# A minibinder along a strand of an acyl-CoA thioesterase

The starting design was a 70-residue minibinder that laid its first strand beside a strand of the target, an acyl-CoA thioesterase from Alphaproteobacteria. All structures and binding outcomes here were computed, and none has been measured.

Target sequence: MPYDDARRGEKPLNEQAKPAGHVPALEQFPGRTHDIIRFGDLDPQGHVNNTVFATFFETGRVAFLREPGNALSPPGTTSVLARLDINFLKELHWPGAVEIGTGVAEIGRSSFTFLQAIFHAGACAATGRATMVMIDAATRRSRPLPAEAVARLEKLRIASGE

Starting binder: MDPFEREMYELLKGFNVPGATLTLDIREAPDNRAWLTVTLRLPDGEVERMRALFDLREGRIVRPPEDYRR

Predicted starting complex, target first:
């Protein structure tokens, strides 16, 4: 299967380290954007629902890739989300806004991974890892990242925190 | 809201807590569809897993997840 083929070289989930105790600073992310917490985003208990976090992460990825010079997909290809891992750290509350950091963590043959974080009121509320796969739009089979896309992704790696 | 995101919301409503981890995994299925596997790991170690079949052409759930029906 195309998604499965693109992920063939990935380590098993149990072997992928997640950052233990480290919360990246917003300034470490080359991509930064914002969004608003909407009253309709709340559950009856006043907490922001899980799917809203995924929407914020999507906003971050879309904003990042639409910046001039960041486009990755040649004609006839597109990038699709294959996996999203979210660690929830703090609840989000209405009203307010979030800052969304996005940067490249890993670059594979046909896939690449964003590391993202959502900040609210100066605190990191969630981290996310989004695995993207480049596919042929017509056949939906995975395709190797072109050298130009790899070069762009390398420039967009998340900064080292020291 | 994207119809795909709305279907995910219905599957996950009420399950977010600090310290939890959520994983969305997407695998291709025949006839232009995909299996969506959502795994929620709670801080106490409890795991909830839901699967849905998603039509990529129409952008919506084709049938409810088995966990959704109980």
């Amino acid at each position: 299967m195309p998604y499965d083929d693109a992920r063939r070289g990935e380590k098993p989930l149990n072997e992928q380290a997640k950052p233990a105790g480290h919360v990246p600073a917003l300034e470490q992310f080359p991509g930064r954007t914002h969004d608003i917490i909407r009253f309709g985003d709340l559950d009856p208990q006043g907490h922001v629902n899980n799917t809203v976090f995924a929407t914020f992460f999507e906003t971050g990825r879309v904003a990042f890739l639409r910046e001039p010079g960041n486009a990755l997909s040649p004609p006839g290809t597109t990038s699709v989300l294959a996996r999203l891992d979210i660690n929830f750290l703090k609840e989000l509350h209405w009203p307010g806004a979030v800052e969304i950091g996005t940067g490249v963590a890993e670059i594979g043959r046909s896939s690449f991974t964003f590391l993202q974080a959502i900040f609210h009121a100066g605190a990191c509320a969630a981290t996310g890892r989004a695995t993207m796969v480049m596919i042929d739009a017509a056949t939906r089979r995975s395709r190797p990242l072109p050298a130009e896309a790899v070069a762009r992704l390398e420039k967009l790696r998340i900064a080292s925190g020291e | 809201m994207d119809p795909f995101e709305r279907e995910m919301y219905e599957l996950l409503k009420g399950f977010n807590v600090p310290g939890a981890t959520l994983t969305l995994d997407i695998r291709e299925a025949p006839d232009n569809r995909a299996w969506l596997t959502v795994t929620l790991r709670l801080p106490d170690g409890e795991v909830e897993r839901m699967r849905a079949l998603f039509d990529l052409r129409e952008g919506r759930i084709v049938r409810p997840p088995e966990d959704y029906r109980r």

Backbone hydrogen bonds paired the binder's Gly19 and Ala20 with target Phe88, its Leu22 with Ile86, its Leu24 with Leu84 and its Ile26 with Ala82. Binder Asp25 formed salt bridges with target Arg7 and Arg83, while the binder's first helix rested against target Asn49 and Thr51. A script chose the replacements, all in the binder, and each trial was compared with the working design, the best one up to that point.

## The paired strand and surrounding loops

In trial 1, p.Leu22Trp, p.Ile26Pro and p.Leu42Tyr likely made the binder much looser than the starting design. No reliable complex emerged. Binder Leu22 had nestled against target Asn50, Ile86 and Phe88, where tryptophan may have been too bulky, and proline at 26 lacked the amide hydrogen used in strand pairing. Leu42, in the binder's second strand, had made no consistent contact. The three effects could not be separated.

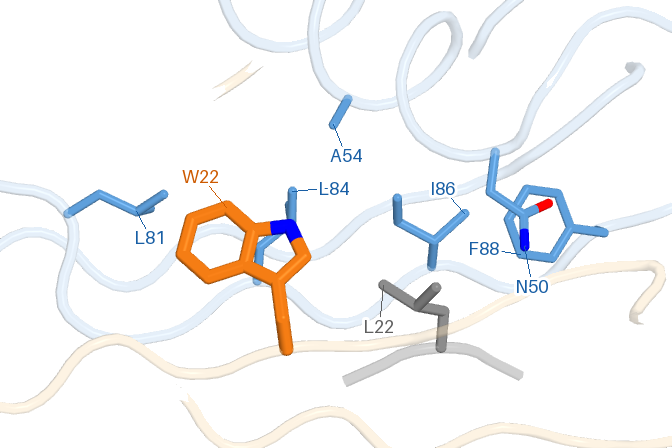
p.Leu22Trp overlaid on the earlier pose near target Asn50, Ile86 and Phe88, with the old side chain gray, the new one orange and target residues blue. Each close-up shows one of several predicted models, with close polar atoms joined by dashes; some don't hold up in repeat predictions, and the text doesn't count them.

Judged against the working design, p.Tyr9Phe, p.Leu22Gly and p.Arg27Gln in trial 2 conferred greatly diminished predicted binding. The variant could not be placed with confidence. Phenylalanine lacked the hydroxyl of binder Tyr9, which had hydrogen-bonded to target Asn49, and glycine stripped position 22 of its side chain. Removing the charge of binder Arg27 beside target Arg7 evidently did not compensate.

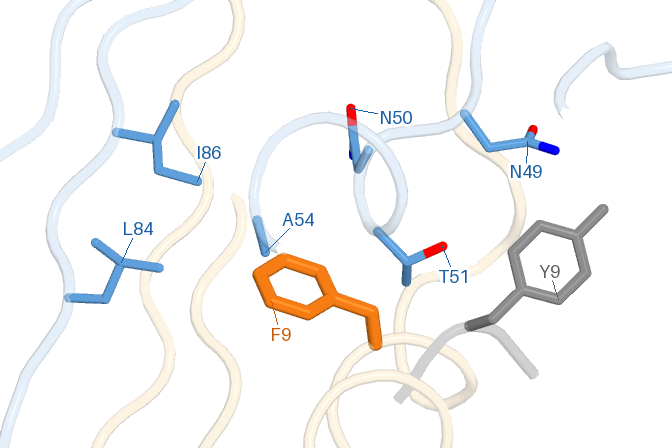
p.Tyr9Phe overlaid on the earlier pose near target Asn49, Thr51 and Ala54.

For p.Asn16Asp, p.Pro18Val and p.Ile26Pro in trial 3, predicted affinity fell sharply, again without a dependable pose. In the binder's loop, Asn16 had hydrogen-bonded to the backbone of target Val48, and Pro18 had leaned on target Glu91. Proline at 26, shared with trial 1, was a plausible cause, though not an isolated one.

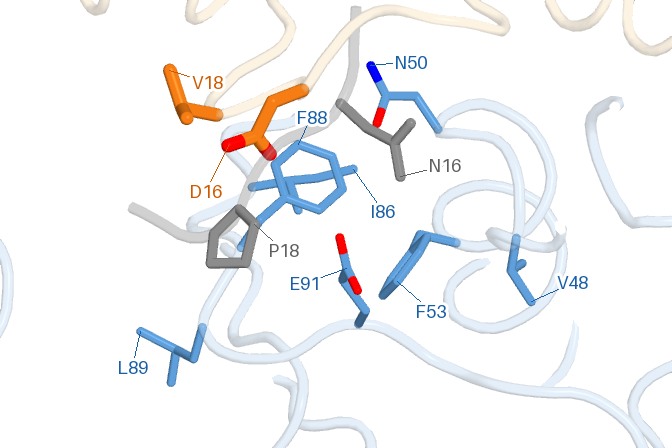
p.Asn16Asp and p.Pro18Val overlaid on the earlier pose near target Val48, Phe88 and Glu91.

Upon p.Leu22Tyr, p.Leu24Phe and p.Ile26Leu in trial 4, the complex was predicted to form about as readily. All three strand positions kept their backbone pairing. Binder Tyr22 retained packing only with target Phe88, and binder Leu26 shifted its packing from target Ala82 to Tyr3. The strand apparently could accommodate larger side chains, but the working design was retained.

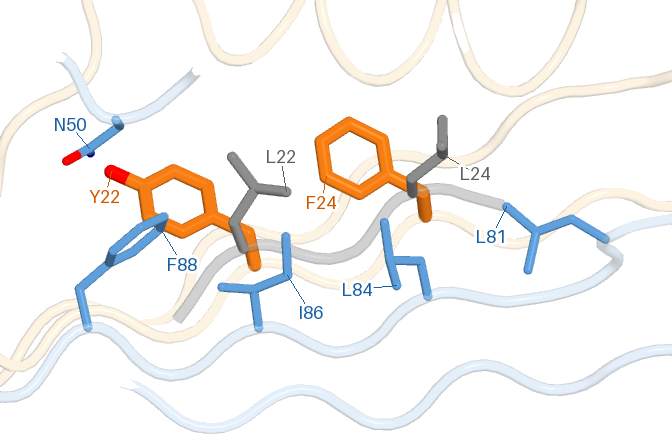
p.Leu22Tyr and p.Leu24Phe beside target Leu84, Ile86 and Phe88.

With p.Glu5Asn, p.Leu22His and p.Leu24Gln in trial 5, modelled binding weakened greatly. No credible arrangement was found. Asparagine removed a like charge near target Glu58, but the other replacements put polar groups opposite target Ile86 and Leu84. Burying those groups without hydrogen-bond partners may have been costly.

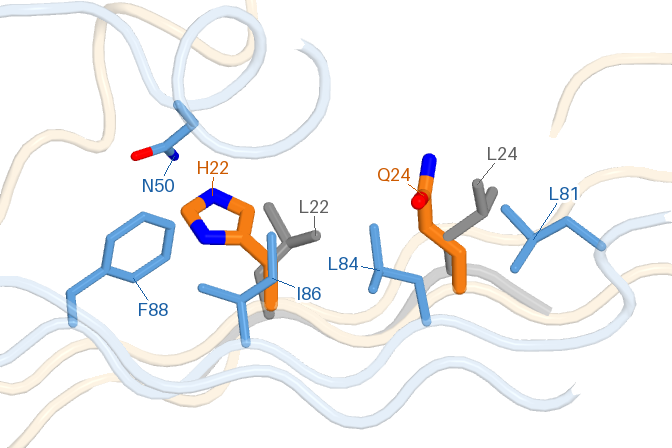
p.Leu24Gln and p.Leu22His overlaid on the earlier pose near target Leu84, Ile86 and Phe88.

In trial 6, p.Leu56Glu alone likely made the binder far looser than the working design, leaving its placement unresolved. Binder Leu56, in a loop, had only grazed target Arg140, so the contacts did not explain the result. The new charge may have disturbed the binder's own fold.

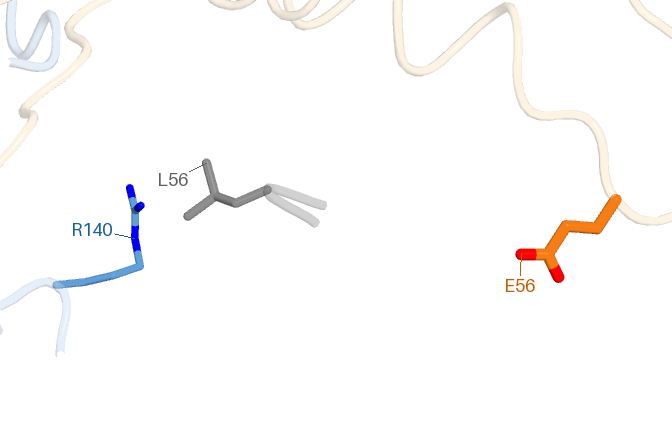
p.Leu56Glu overlaid on the earlier pose near target Arg140.

Against the working design, p.Glu5Lys, p.Pro18Tyr and p.Leu22Ile in trial 7 conferred diminished predicted binding. Binder Lys5 turned a repulsion with target Glu58 into a salt bridge, and binder Tyr18 reached target Lys90 as well as Glu91. Binder Ile22 kept its backbone pairing and its contact with target Phe88 but no longer packed against Asn50 or Ile86. Attractive new contacts had not ensured a better prediction.

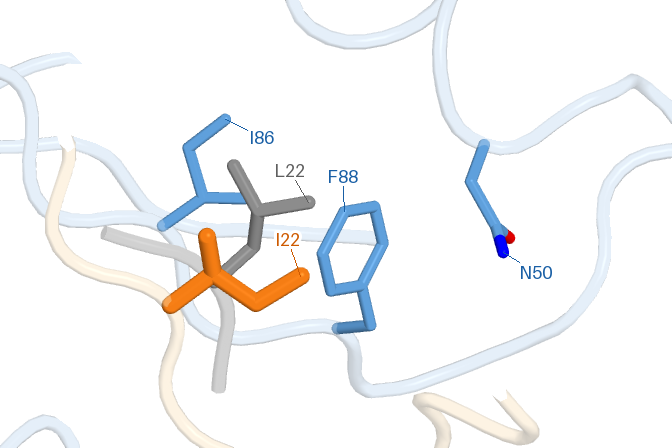
p.Leu22Ile beside target Asn50, Ile86 and Phe88.

For p.Phe4Leu, p.Glu10Gln and p.Leu22Val in trial 8, predicted affinity rose, and all three were carried into the working design. In the binder's helix, Leu4 met target Tyr3 and Gln10 brushed target Thr51, where neither predecessor had held a contact. Binder Val22 stayed paired with target Ile86 and packed against Phe88. Valine suits strands, but isoleucine had made the same contacts in trial 7, so valine could not be credited alone.

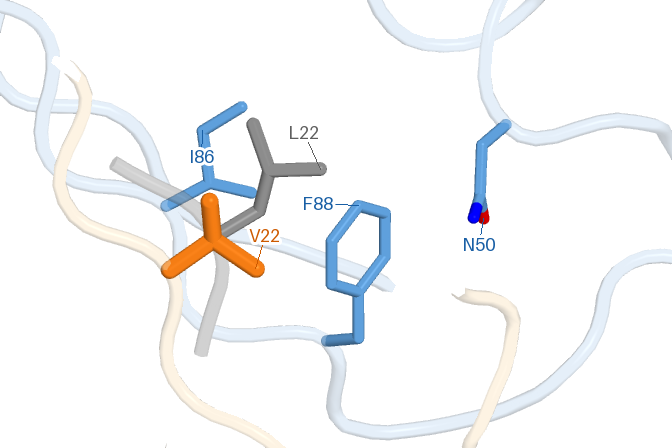
p.Leu22Val beside target Asn50, Ile86 and Phe88.

## The first helix and its neighbors

Upon p.Tyr9Glu, p.Pro18Arg and p.Leu24Tyr in trial 9, the complex was predicted to form less readily. In the working design, binder Tyr9 lay against target Ala54 and Leu84 and hydrogen-bonded to Arg61. Glutamate kept Ala54 but traded the others for Thr51 and hydrogen bonds to Thr55. Binder positions 18 and 24 kept their partners, suggesting that the lost aromatic ring mattered.

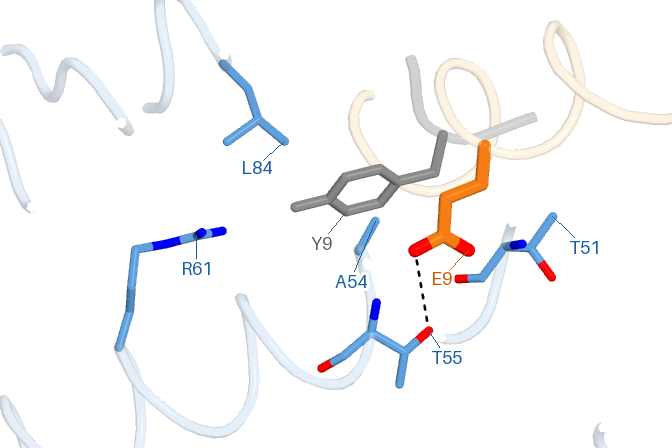
p.Tyr9Glu among target Ala54, Thr55, Arg61 and Leu84.

With p.Met8Gln, p.Phe15Ile and p.Leu24Ile in trial 10, modelled binding weakened. Binder Gln8 still touched target Leu81, though with a more polar side chain, and binder Ile15 kept the loop's backbone hydrogen bond to target Asn50. Binder Ile24 remained paired with target Leu84 but stopped packing against it. A poorer fit to these leucines was one possible reason.

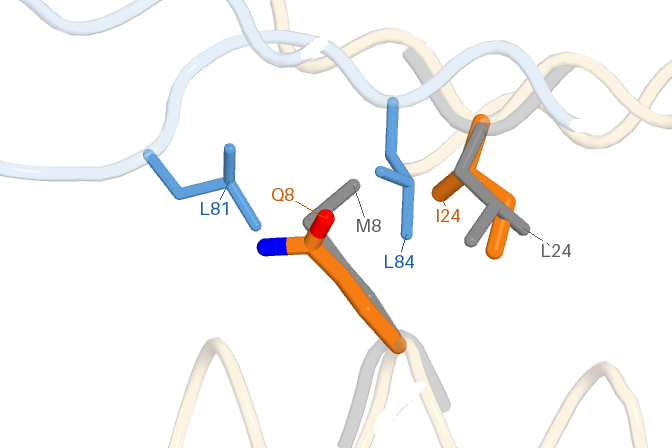
p.Leu24Ile and p.Met8Gln beside target Leu81 and Leu84.

In trial 11, p.Glu5Leu, p.Leu12Tyr and p.Arg27Ile likely made the binder looser than the working design. Binder Glu5 had formed a salt bridge with target Arg61 and touched Leu81, whereas leucine rested on Ala54 and Glu58. Binder position 12 lost its backbone hydrogen bond to target Asn50, and Ile27 left target Arg7 without finding another partner. The lost polar contacts may have outweighed the relief of that repulsion.

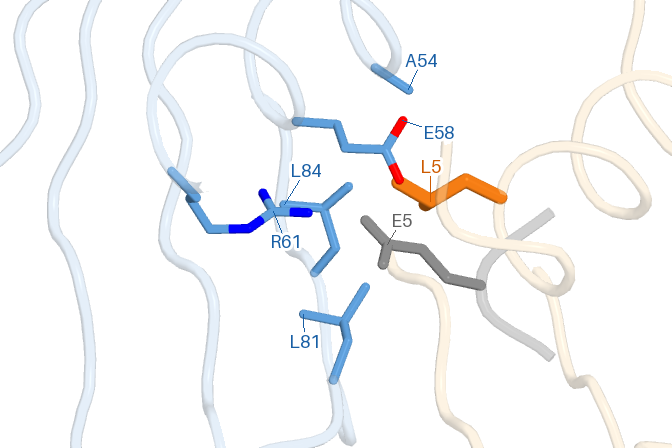
p.Glu5Leu among target Ala54, Glu58, Arg61 and Leu81.

Compared with the working design, p.Glu5Gln, p.Leu12Tyr and p.Val17Ile in trial 12 conferred reduced predicted binding. This time binder Tyr12 fitted against target Asn50, Thr51 and Ala54 and added hydrogen bonds, while binder Ile17, like valine, only skimmed target Phe88. Neutral Gln5 kept target Leu81 but lost the salt bridge to Arg61. Trials 11 and 12 both removed that acid and introduced Tyr12, so either change could have been responsible.

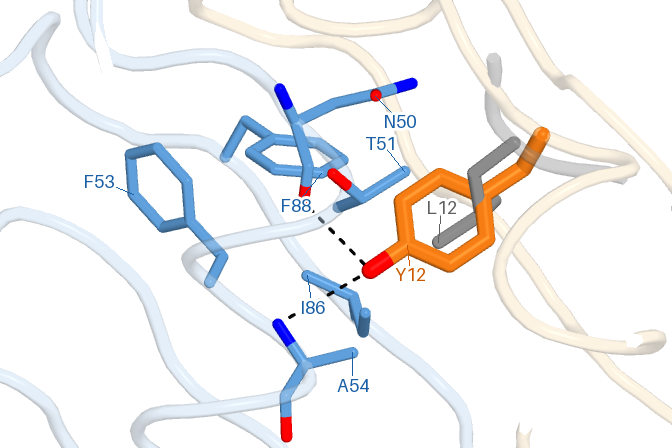
p.Leu12Tyr among target Asn50, Thr51 and Ala54.

## The amino terminus and the far end of the strand

For p.Ala29Pro in trial 13, predicted affinity fell. Neither residue, at the end of the binder's first strand, held a contact with the target. Nearby, however, binder Asp25 lost its salt bridge to target Arg7, Ile26 left target Tyr3, and Glu28 exchanged a hydrogen bond to target Met1 for a salt bridge to Arg140. Proline probably acted indirectly, by reshaping the strand's end.

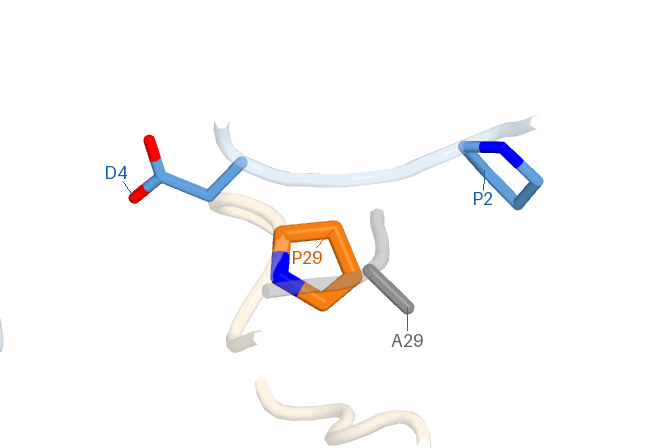
p.Ala29Pro near target Pro2 and Asp4, with the old binder overlaid on the new pose.

Upon p.Met1Thr in trial 14, the complex was predicted to form much more readily, and this variant became the working design. The binder's methionine had only rested against target Glu58, while threonine also hydrogen-bonded to it. Binder Tyr9 gained a hydrogen bond to the same glutamate and packing with target Leu81, whose backbone now bonded to binder Glu5. A small hydroxyl-bearing residue seemed to suit this acidic site and to help seat the helix.

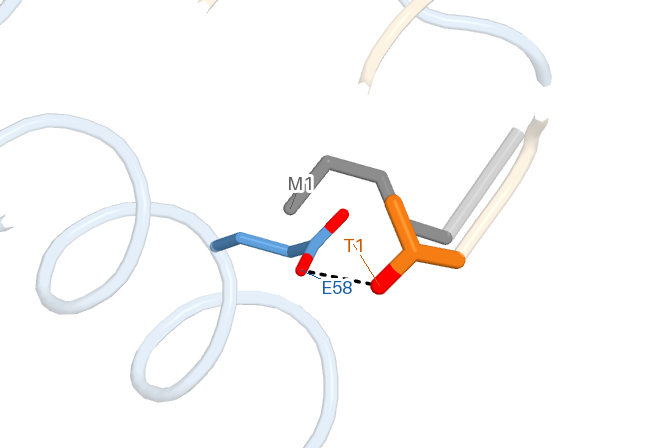
p.Met1Thr beside target Glu58.

With p.Phe15Tyr, p.Ile26Leu and p.Glu28Ile in trial 15, modelled binding weakened greatly. Binder Tyr15 kept its backbone bond to target Asn50, and Leu26 stayed paired with target Ala82 but lost its packing there. Binder Ile28 removed a like charge beside target Asp4 and packed against Met1 and Tyr3. The helix also lost its new hydrogen bonds to target Glu58 and Leu81, which may explain more than these modest local changes.

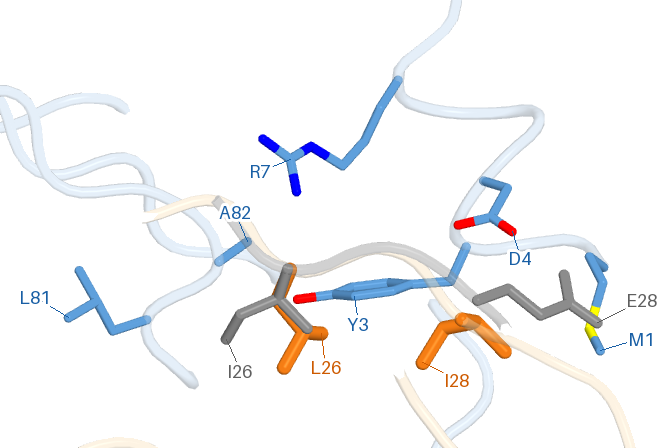
p.Ile26Leu and p.Glu28Ile near target Met1, Tyr3, Asp4 and Ala82.

In trial 16, p.Gln10Glu, p.Thr23Ser and p.Arg27Glu likely made the binder looser than the working design. Binder position 10 remained marginal to the interface. Binder Ser23 hydrogen-bonded to target Arg83 and Asp85 but, lacking threonine's methyl group, lost the packing against them. Binder Glu27 gained a salt bridge to target Arg7 at the expense of one to Asp4. With opposite charges so close together on the target, the reversal may merely have swapped partners.

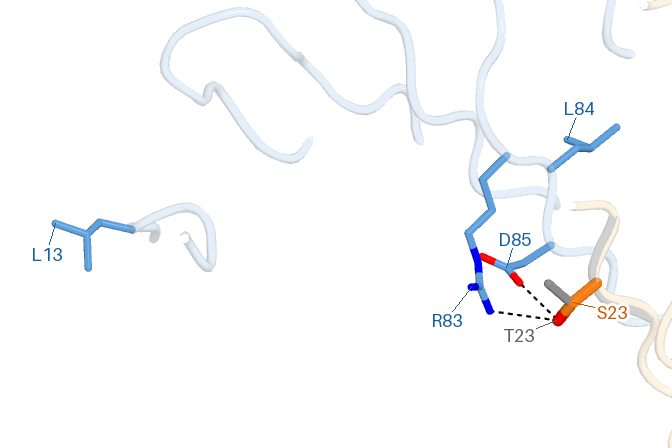
p.Thr23Ser beside target Leu13, Arg83 and Asp85.

Judged against the working design, p.Ile26Pro by itself in trial 17 conferred greatly diminished predicted binding. Proline still packed against target Tyr3 and Ala82, but the backbone hydrogen bonds to target Ala82 and Arg7 disappeared. Packing evidently could not substitute for strand pairing, which also fitted trials 1 and 3.

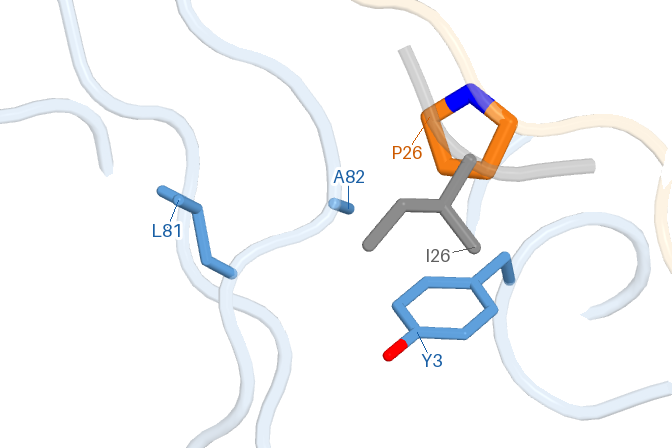
p.Ile26Pro beside target Tyr3, Leu81 and Ala82.

For p.Pro18Leu, p.Asp25Glu and p.Leu56Gln in trial 18, predicted affinity rose, and all three were kept. Binder Leu18 touched target Lys90 as well as Glu91. Binder Asp25 had been bridging only to target Arg7, whereas the longer glutamate packed against and formed salt bridges with both Arg7 and Arg83. Binder Gln56 left target Met1 and just brushed Tyr3. Glutamate's reach was a plausible contributor, though it was not tested alone.

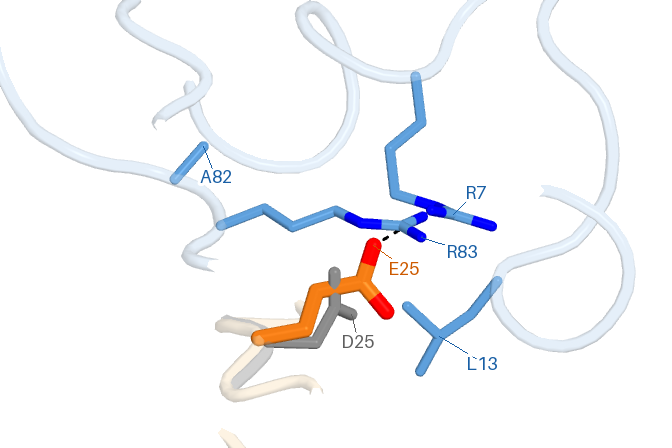
p.Asp25Glu near target Arg7 and Arg83.

## What the target favors

The design from trial 18 was the best overall, with a confidently modelled interface and predicted binding far better than at the start. It carried p.Met1Thr, p.Phe4Leu, p.Glu10Gln, p.Pro18Leu, p.Leu22Val, p.Asp25Glu and p.Leu56Gln.

Final binder: TDPLEREMYQLLKGFNVLGATVTLEIREAPDNRAWLTVTLRLPDGEVERMRALFDQREGRIVRPPEDYRR

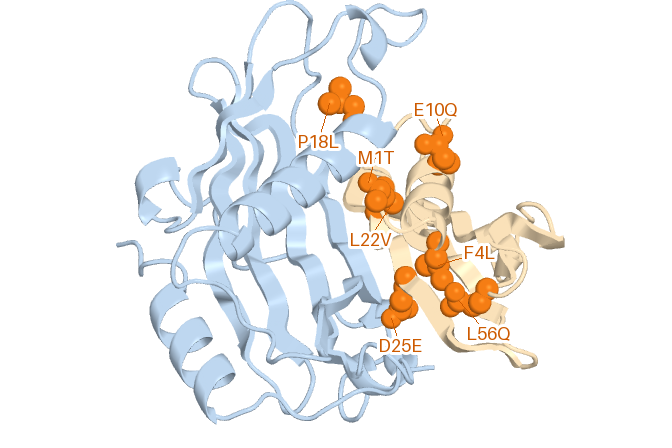
The whole final complex, with the target pale blue, the binder pale orange and side chains that differ from the start as orange spheres.

The predictions favored, above all, an unbroken binder strand from Gly19 to Ile26, paired with the target from Phe88 to Ala82. Along it, the best design placed hydrophobic side chains at 22, 24 and 26, facing target Phe88, Leu84 and Tyr3. It also had threonine at 23 for target Asp85 and a long acid at 25 for target Arg7 and Arg83.

At the helix, the predictions favored a small hydrogen-bonding residue at binder position 1 for target Glu58, the clearest gain from a single replacement. Glu5 and Tyr9 appeared worth keeping near target Glu58, Arg61 and Leu81, although neither was varied alone.

The clearest things to avoid were proline at binder position 26 or 29 and glutamate at 56, each of which lowered predicted binding by itself. Glycine, histidine or tryptophan at 22 and glutamine at 24 were suspect only as parts of combinations. Added salt bridges or packing were no guarantee, and the predictions favored them only in designs that kept the strand paired and the helix seated.